Student: The target is a carrier domain-containing protein from Alphaproteobacteria, possibly just one domain of it: MALTEALLIQNIREFSGFDGEPTIDTPLFSSGALDSVAMLDLIAFIEKATGIEIRADEVTLDNFDTAERILRFAGERVA

The starting binder is a nanobody: QVQLVESGGGLVQAGGSLRLSCAASGRPFSRLDVGWYRQAPGKQRELVAAINVLDGTSYGDFVKGRFTISRGNAKNTVYLQMNSLSVEDTAVYYCAATRKFFFDLEGHSDANMDYWGQGTQVTVSS

Predicted complex (target, then binder):
């Protein structure tokens, strides 16, 4: 299964109390929109969709605080 | 409702070691970011170390590699291993936890913590 922008954004919407639709550059964790449980669920979702294994030291603000960063991170590891 | 209980404090000579424990009830610690804090007499409380739900760790600059934060195997206990202790480490040490997720130490400030323990005294003698 490939990770697409649409799938990722829908998954993010399901985890947050965000009123509206997040965009690819919406801050997710630094804004407080997603909590610690959402991070765990997001990691599990990405690993299932892509088959990659995400290490804790890879989960950084630069890699995970927006959908755009997550897509870039996952794309670099799937290839 | 989460209750946190610290243990492992006490009197130790300079250069010695102690291991602090924080046990949680109610919500699993595996779903919480956790921090250790300390407050010396007449000082502001300061963040010592933090561990997020992915086991990413961070430390205050004063730690200088002497302390290690970790989660226990069952994930309902968090530890602070303190080595090479000095008189300046004398303080009450607090465990705290939050439902929020943070990437770094600074996000684990006092204001972001949801649950607090009552503290355990560490006294380092010269």
């Amino acid at each position: 299964m490939a990770l697409t922008e649409a799938l990722l954004i829908q998954n993010i919407r399901e985890f947050s109390g965000f009123d509206g639709e997040p965009t690819i550059d919406t801050p997710l964790f630094s804004s407080g929109a997603l909590d610690s449980v959402a991070m765990l669920d997001l990691i599990a979702f990405i690993e299932k969709a892509t088959g990659i294994e995400i290490r804790a030291d890879e989960v950084t603000l630069d890699n995970f605080d927006t959908a755009e960063r997550i897509l870039r991170f996952a794309g670099e590891r799937v290839a | 409702q989460v209750q946190l209980v610290e243990s492992g404090g006490g009197l130790v000579q300079a250069g010695g070691s102690l291991r602090l424990s924080c046990a949680a009830s109610g919500r699993p610690f595996s779903r919480l970011d956790v921090g250790w804090y300390r407050q010396a007499p007449g000082k502001q409380r300061e963040l010592v170390a933090a561990i997020n739900v992915l086991d990413g760790t961070s430390y205050g600059d004063f730690v200088k590699g002497r302390f290690t934060i970790s989660r226990g195997n069952a994930k309902n206990t968090v530890y602070l291993q303190m080595n090479s202790l000095s008189v300046e480490d004398t303080a009450v040490y607090y465990c705290a936890a939050t439902r929020k997720f943070f990437f770094d130490l600074e996000g684990h400030s006092d204001a972001n913590m949801d649950y607090w323990g009552q503290g355990t005294q560490v006294t380092v003698s010269s």

Where does it sit?

Tutor: On a largely hydrophobic patch of helices and loops that includes the target's Phe29, Ser36, Met39, Leu40 and Val59. Numbering runs sequentially along each chain, with no antibody scheme. Every structure here, and every gain, loss or tie, is computed rather than measured.

Student: What does K100L, in the binder's CDR3, do?

Tutor: Predicted affinity is far lower than for the start. Lys100 only grazes the target's Asp35 and Ser36, yet with leucine the nanobody cannot be placed reliably. Perhaps a positive charge near Asp35 matters, but such light contact does not explain so large a loss.

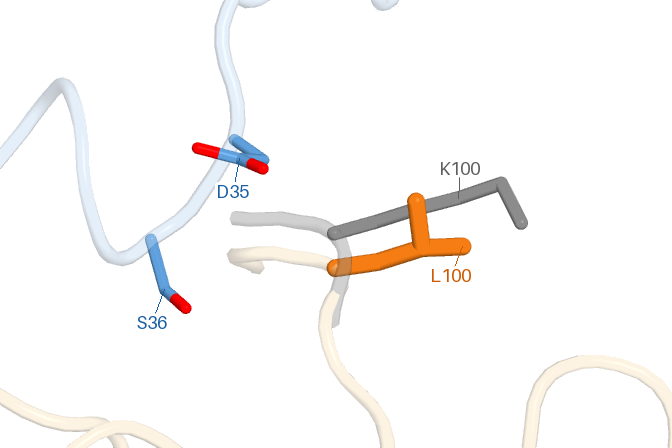
K100L beside the target's Asp35 and Ser36, with the old side chain gray, the new one orange and target residues blue. Only one of the repeated predictions is pictured each time, with dashes for its possible hydrogen bonds; the description keeps to bonds found in a majority of the models.

Student: And F103Y, in the same loop?

Tutor: It is predicted to be strongly deleterious. The binder's Phe103 nestles among the target's Phe29, Met39, Val59, Thr60, Leu61, Phe64 and Asp65, while the tyrosine variant has no dependable binding mode. The only addition is a hydroxyl, which suggests that this mostly nonpolar pocket lacks either room or a hydrogen-bond partner for it.

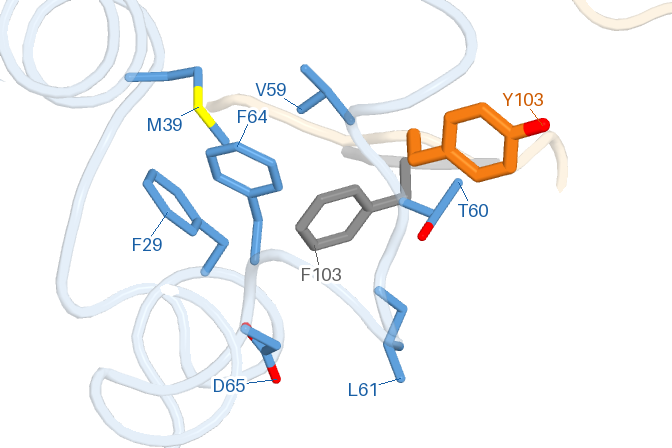
F103Y laid onto the earlier design's pose, with target residues including Phe29, Met39, Leu61 and Phe64.

Student: What about G56W, in CDR2?

Tutor: This mutation is predicted to boost binding. Gly56 just brushes the target's Ala56, whereas tryptophan lies against both Ala56 and Asp57, and the binder's Leu54 also gains contact with that alanine. The broad ring probably covers surface that glycine leaves open. This variant becomes the incumbent, the design on which new variants are built and against which they are judged.

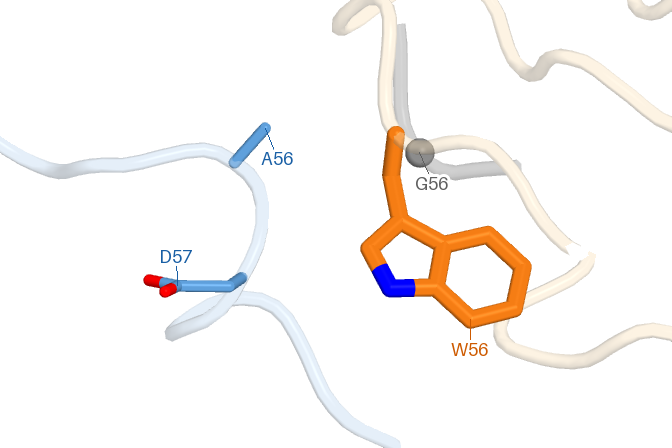
G56W with the target's Ala56 and Asp57.

Student: How does the nearby L54Y fare?

Tutor: The modelled interaction gets much weaker. In the incumbent, Leu54 rests on the target's Met39, Ala56 and Val59, all nonpolar. With tyrosine no convincing complex forms, possibly because the longer, rigid side chain cannot fit where leucine does.

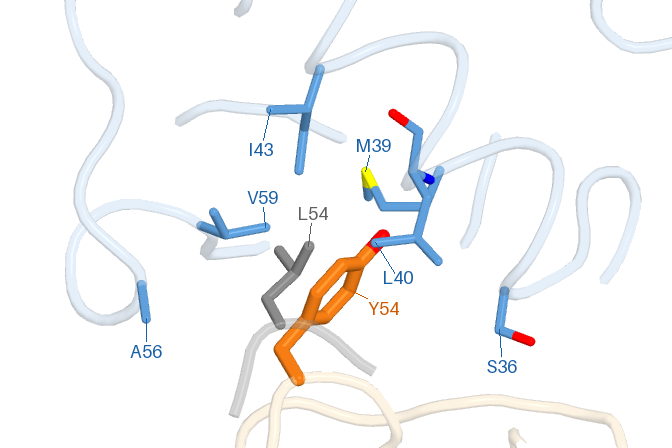
L54Y among target residues including Met39, Ile43, Ala56 and Val59.

Student: And tyrosine one position earlier, V53Y?

Tutor: That variant is expected to be a far weaker binder. Val53 sits against the target's helical Ser36 and Leu40, and tyrosine leaves the nanobody's placement uncertain. An aromatic ring may be too bulky so close to the helix.

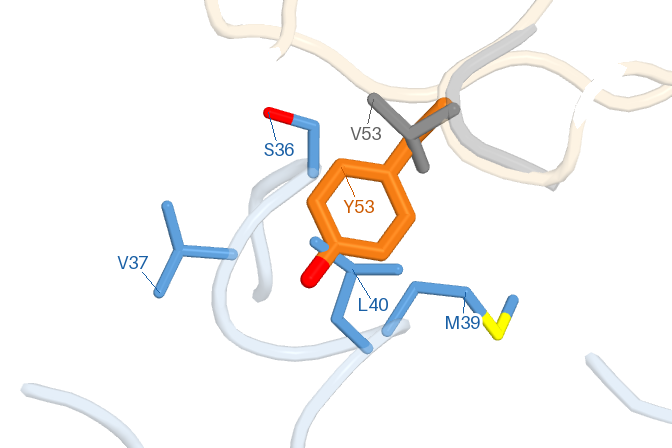
V53Y superimposed on the earlier design's pose, with the target's Ser36, Val37, Met39 and Leu40.

Student: What happens with D55G, also in CDR2?

Tutor: It is predicted to be roughly neutral. Asp55 has no lasting contact with the target, and glycine merely skims the target's Ala56. The acidic side chain seems to contribute little either way, and the incumbent keeps it.

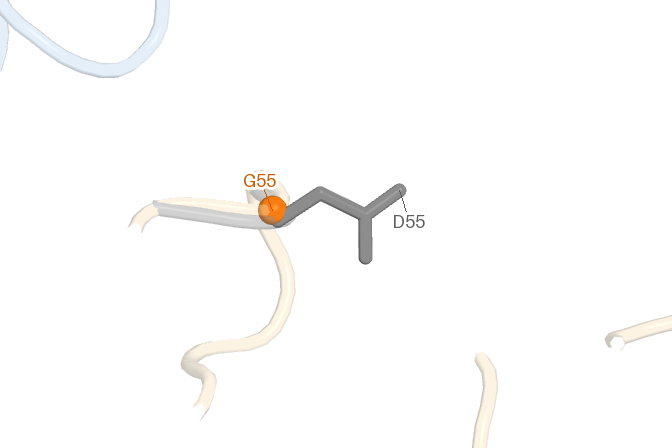
D55G, with no target residue near enough to be drawn.

Student: Back in CDR3, what does F103K do?

Tutor: It is predicted to diminish binding sharply. The ring that lies against the target's Phe29, Met39 and Phe64 is gone, and no trustworthy arrangement emerges. Lysine would presumably bury a charge in a greasy pocket while filling it poorly.

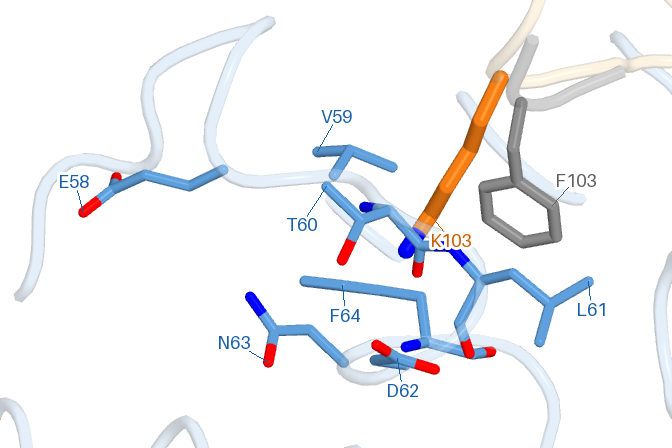
F103K laid onto the earlier design's pose, with the target's stretch from Glu58 to Phe64.

Student: How about V53N, in CDR2?

Tutor: Predicted affinity is much lower. Asparagine is near valine in size but polar, and the variant finds no settled position. Valine's nonpolar contact with the target's Leu40 probably matters, so bulk alone would not account for both substitutions here.

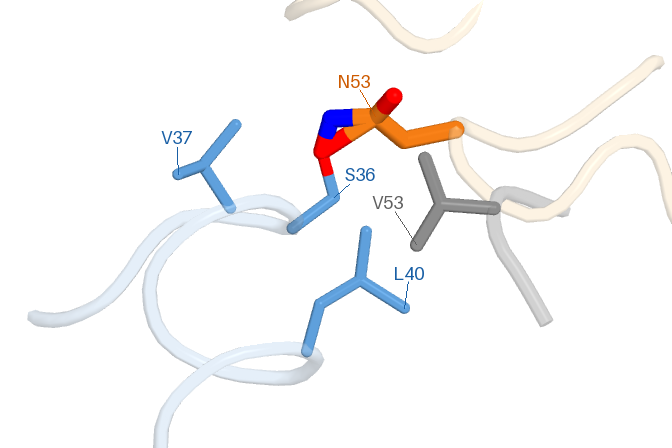
V53N with the target's Ser36, Val37 and Leu40.

Student: And L54E next door?

Tutor: The mutation is predicted to be severely deleterious. Leucine's packing against the target's Met39, Ala56 and Val59 gives way to an unreliable complex. A carboxylate is costly to strip of water, and those side chains likely offer nothing in return.

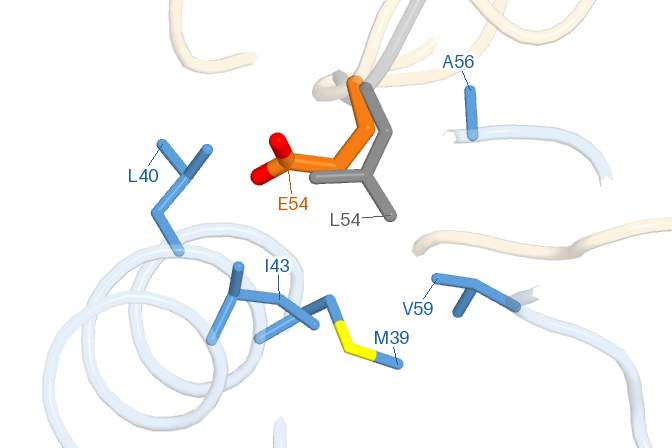
L54E overlaid on the earlier design's pose, with the target's Met39, Leu40, Ile43, Ala56 and Val59.

Student: What does V53I do, adding a single carbon?

Tutor: The modelled interaction gets far weaker. Ile53 keeps valine's contacts with the target's Ser36 and Leu40 and also reaches Met39, but Arg31 in the binder's CDR1 loses its packing against the target's Val37. The extra bulk may nudge the nanobody out of its seat. A contact gained locally need not improve the whole interface.

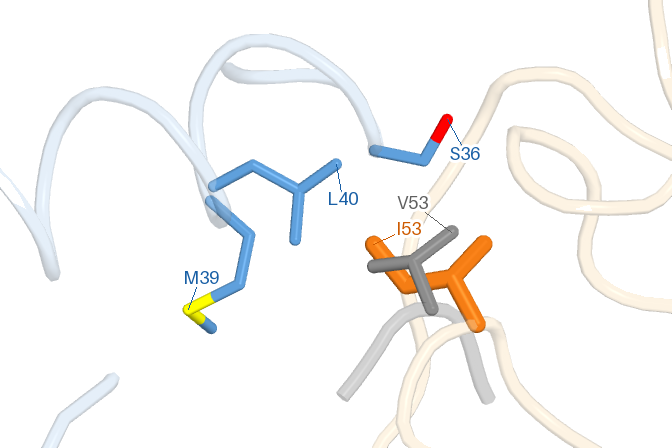
V53I with the target's Ser36, Met39 and Leu40.

Student: What if L54V in CDR2 and F103G in CDR3 come together?

Tutor: The pair is predicted to diminish binding greatly, and the complex is no longer well defined. Valine has less reach than leucine toward the target's Met39, Ala56 and Val59, while glycine would leave the phenylalanine's pocket empty. Either could be responsible, since neither mutation appears alone.

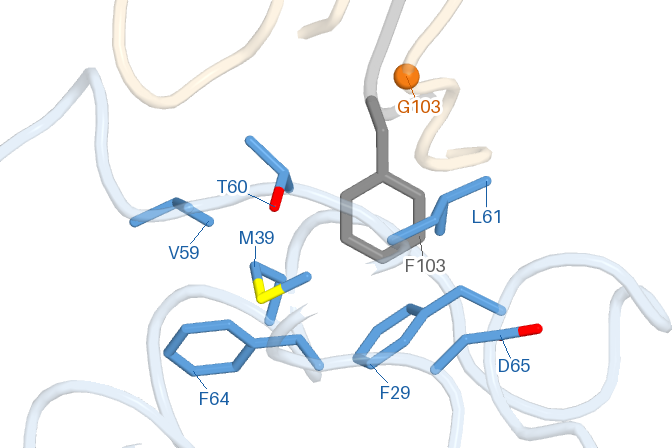
F103G with target residues including Phe29, Met39, Val59 and Phe64.

Student: And R99K with F103W, both in CDR3?

Tutor: This variant is expected to be a much weaker binder, with no credible placement. In the incumbent, Arg99 hydrogen-bonds through its backbone to the target's Ser36. Lysine could do that in principle, though it might support the loop differently, and tryptophan may overfill the pocket around the binder's Phe103. Their effects cannot be separated.

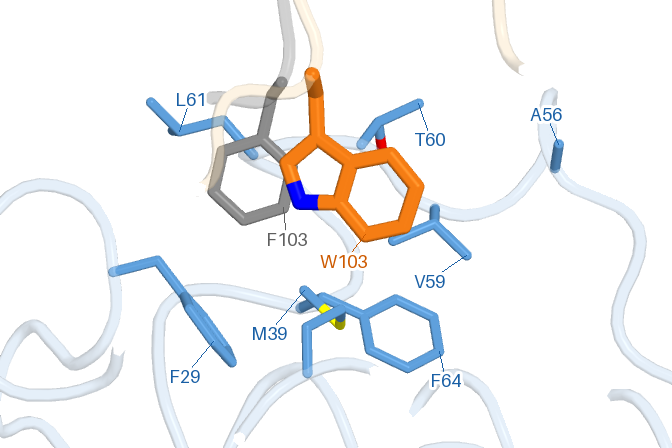
F103W laid onto the earlier design's pose, with target residues including Phe29, Met39, Val59 and Phe64.

Student: What about L54F in CDR2 with F101L in CDR3?

Tutor: Predicted affinity is far lower, and the binding mode becomes uncertain. The binder's Leu54 and Phe101 both touch the target's Met39, and Phe101 also meets its Phe29 and Ser36. Enlarging one and shrinking the other plausibly spoils the fit despite keeping both hydrophobic, though the loss cannot be assigned to either.

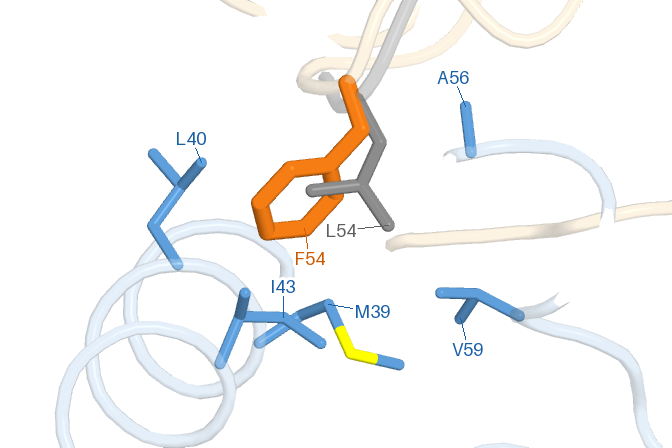
L54F superimposed on the earlier design's pose, with the target's Met39, Leu40, Ile43, Ala56 and Val59.

Student: How does F103L do by itself?

Tutor: It is predicted to be highly deleterious. Leucine is nonpolar too, yet the variant has no reliable seat on the target. The pocket lined by the target's Phe29, Met39, Leu61 and Phe64 apparently needs the size and flat shape of phenylalanine as well as its hydrophobicity.

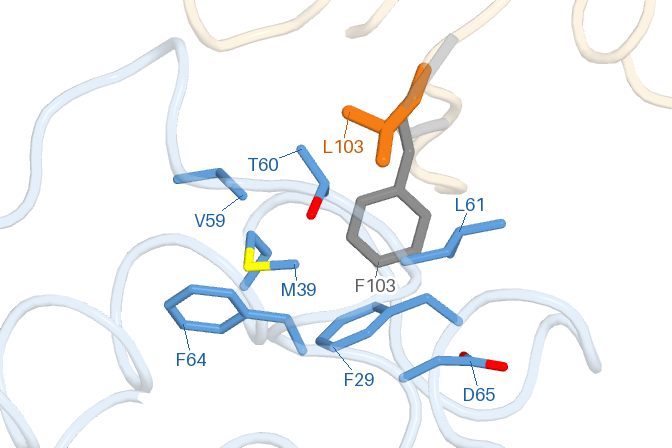
F103L with target residues including Phe29, Met39, Leu61 and Phe64.

Student: And L105F, further along CDR3?

Tutor: Predicted affinity is essentially unchanged. Neither leucine nor phenylalanine stays in touch with the target here, so the ring probably has nothing to engage. The incumbent still carries only G56W.

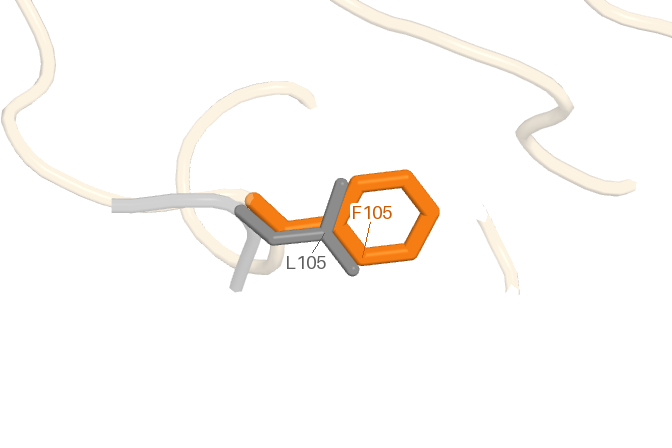
L105F, with no target residue close enough to show.

Student: What do F29L in the binder's CDR1 and H108F in its CDR3 do together?

Tutor: They are predicted to be beneficial, and both join the incumbent. Neither position contacts the target consistently, before or after, so the contacts do not explain the gain. An effect on loop shape is conceivable, but neither mutation can be credited individually.

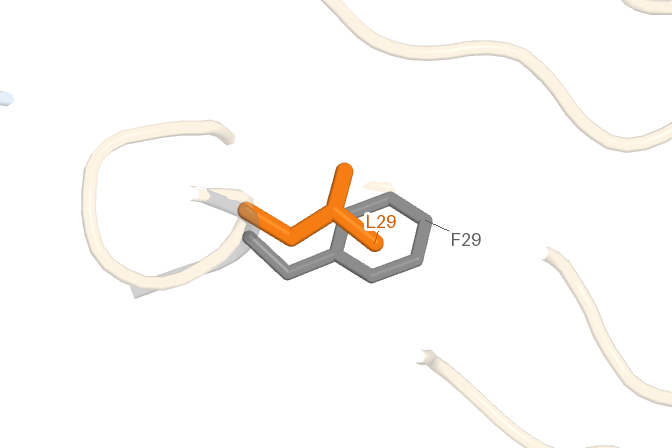
The binder's F29L, with no target residue within drawing range.

Student: What about T98S, at the base of CDR3?

Tutor: The modelled interaction gets stronger, and this variant becomes the incumbent. Threonine and serine both make only glancing contact with the target's Ser36, so the interface offers no clear reason. Dropping a methyl group while keeping the hydroxyl might let the loop settle more comfortably.

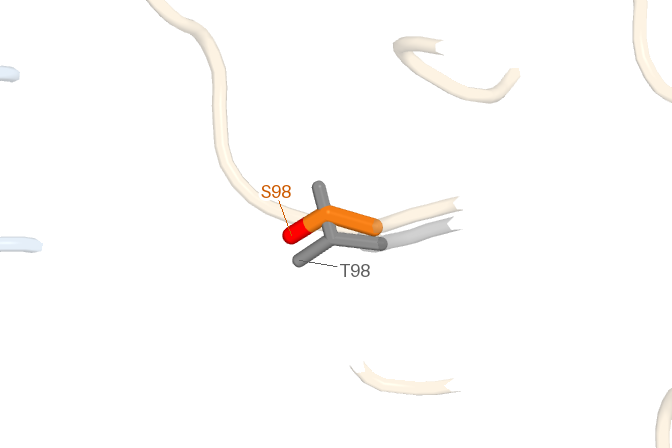
T98S, with no target residue near enough to appear.

Student: Which design comes out best overall?

Tutor: The one carrying F29L, G56W, T98S and H108F: QVQLVESGGGLVQAGGSLRLSCAASGRPLSRLDVGWYRQAPGKQRELVAAINVLDWTSYGDFVKGRFTISRGNAKNTVYLQMNSLSVEDTAVYYCAASRKFFFDLEGFSDANMDYWGQGTQVTVSS

Its predicted affinity is far higher than that of the start, and its interface is modelled with confidence.

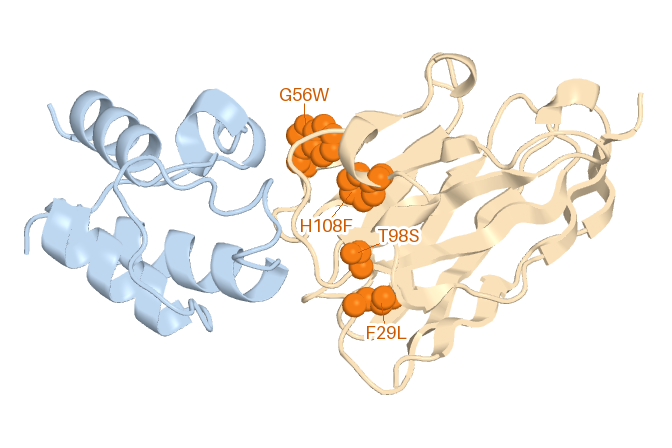
The whole final complex, with the target pale blue, the binder pale orange and the side chains that differ from the start as orange spheres.

Student: So what does this target want from a binder?

Tutor: The predictions favor closely fitted nonpolar side chains around the target's Met39. In CDR3, that means Phe103 in the pocket formed by the target's Phe29, Met39, Val59, Leu61 and Phe64, where tyrosine, lysine and leucine each fare far worse. The binder's Phe101 lies alongside, though its own contribution is never isolated. In CDR2, they favor a small nonpolar Val53 against the target's Ser36 and Leu40, and Leu54 against its Met39, Ile43, Ala56 and Val59. The binder's Arg31 and Arg99 add backbone hydrogen bonds to the target's Ser36.

Around that core, the predictions prefer lysine to leucine at binder position 100, serine to threonine at 98, and Leu29 with Phe108 as a pair. They also prefer tryptophan to glycine at 56, although it is not among the final model's main contacts. What they suggest avoiding is charge, polarity or a change of size at binder positions 53, 54 and 103, where even a conservative mutation can carry a large predicted cost.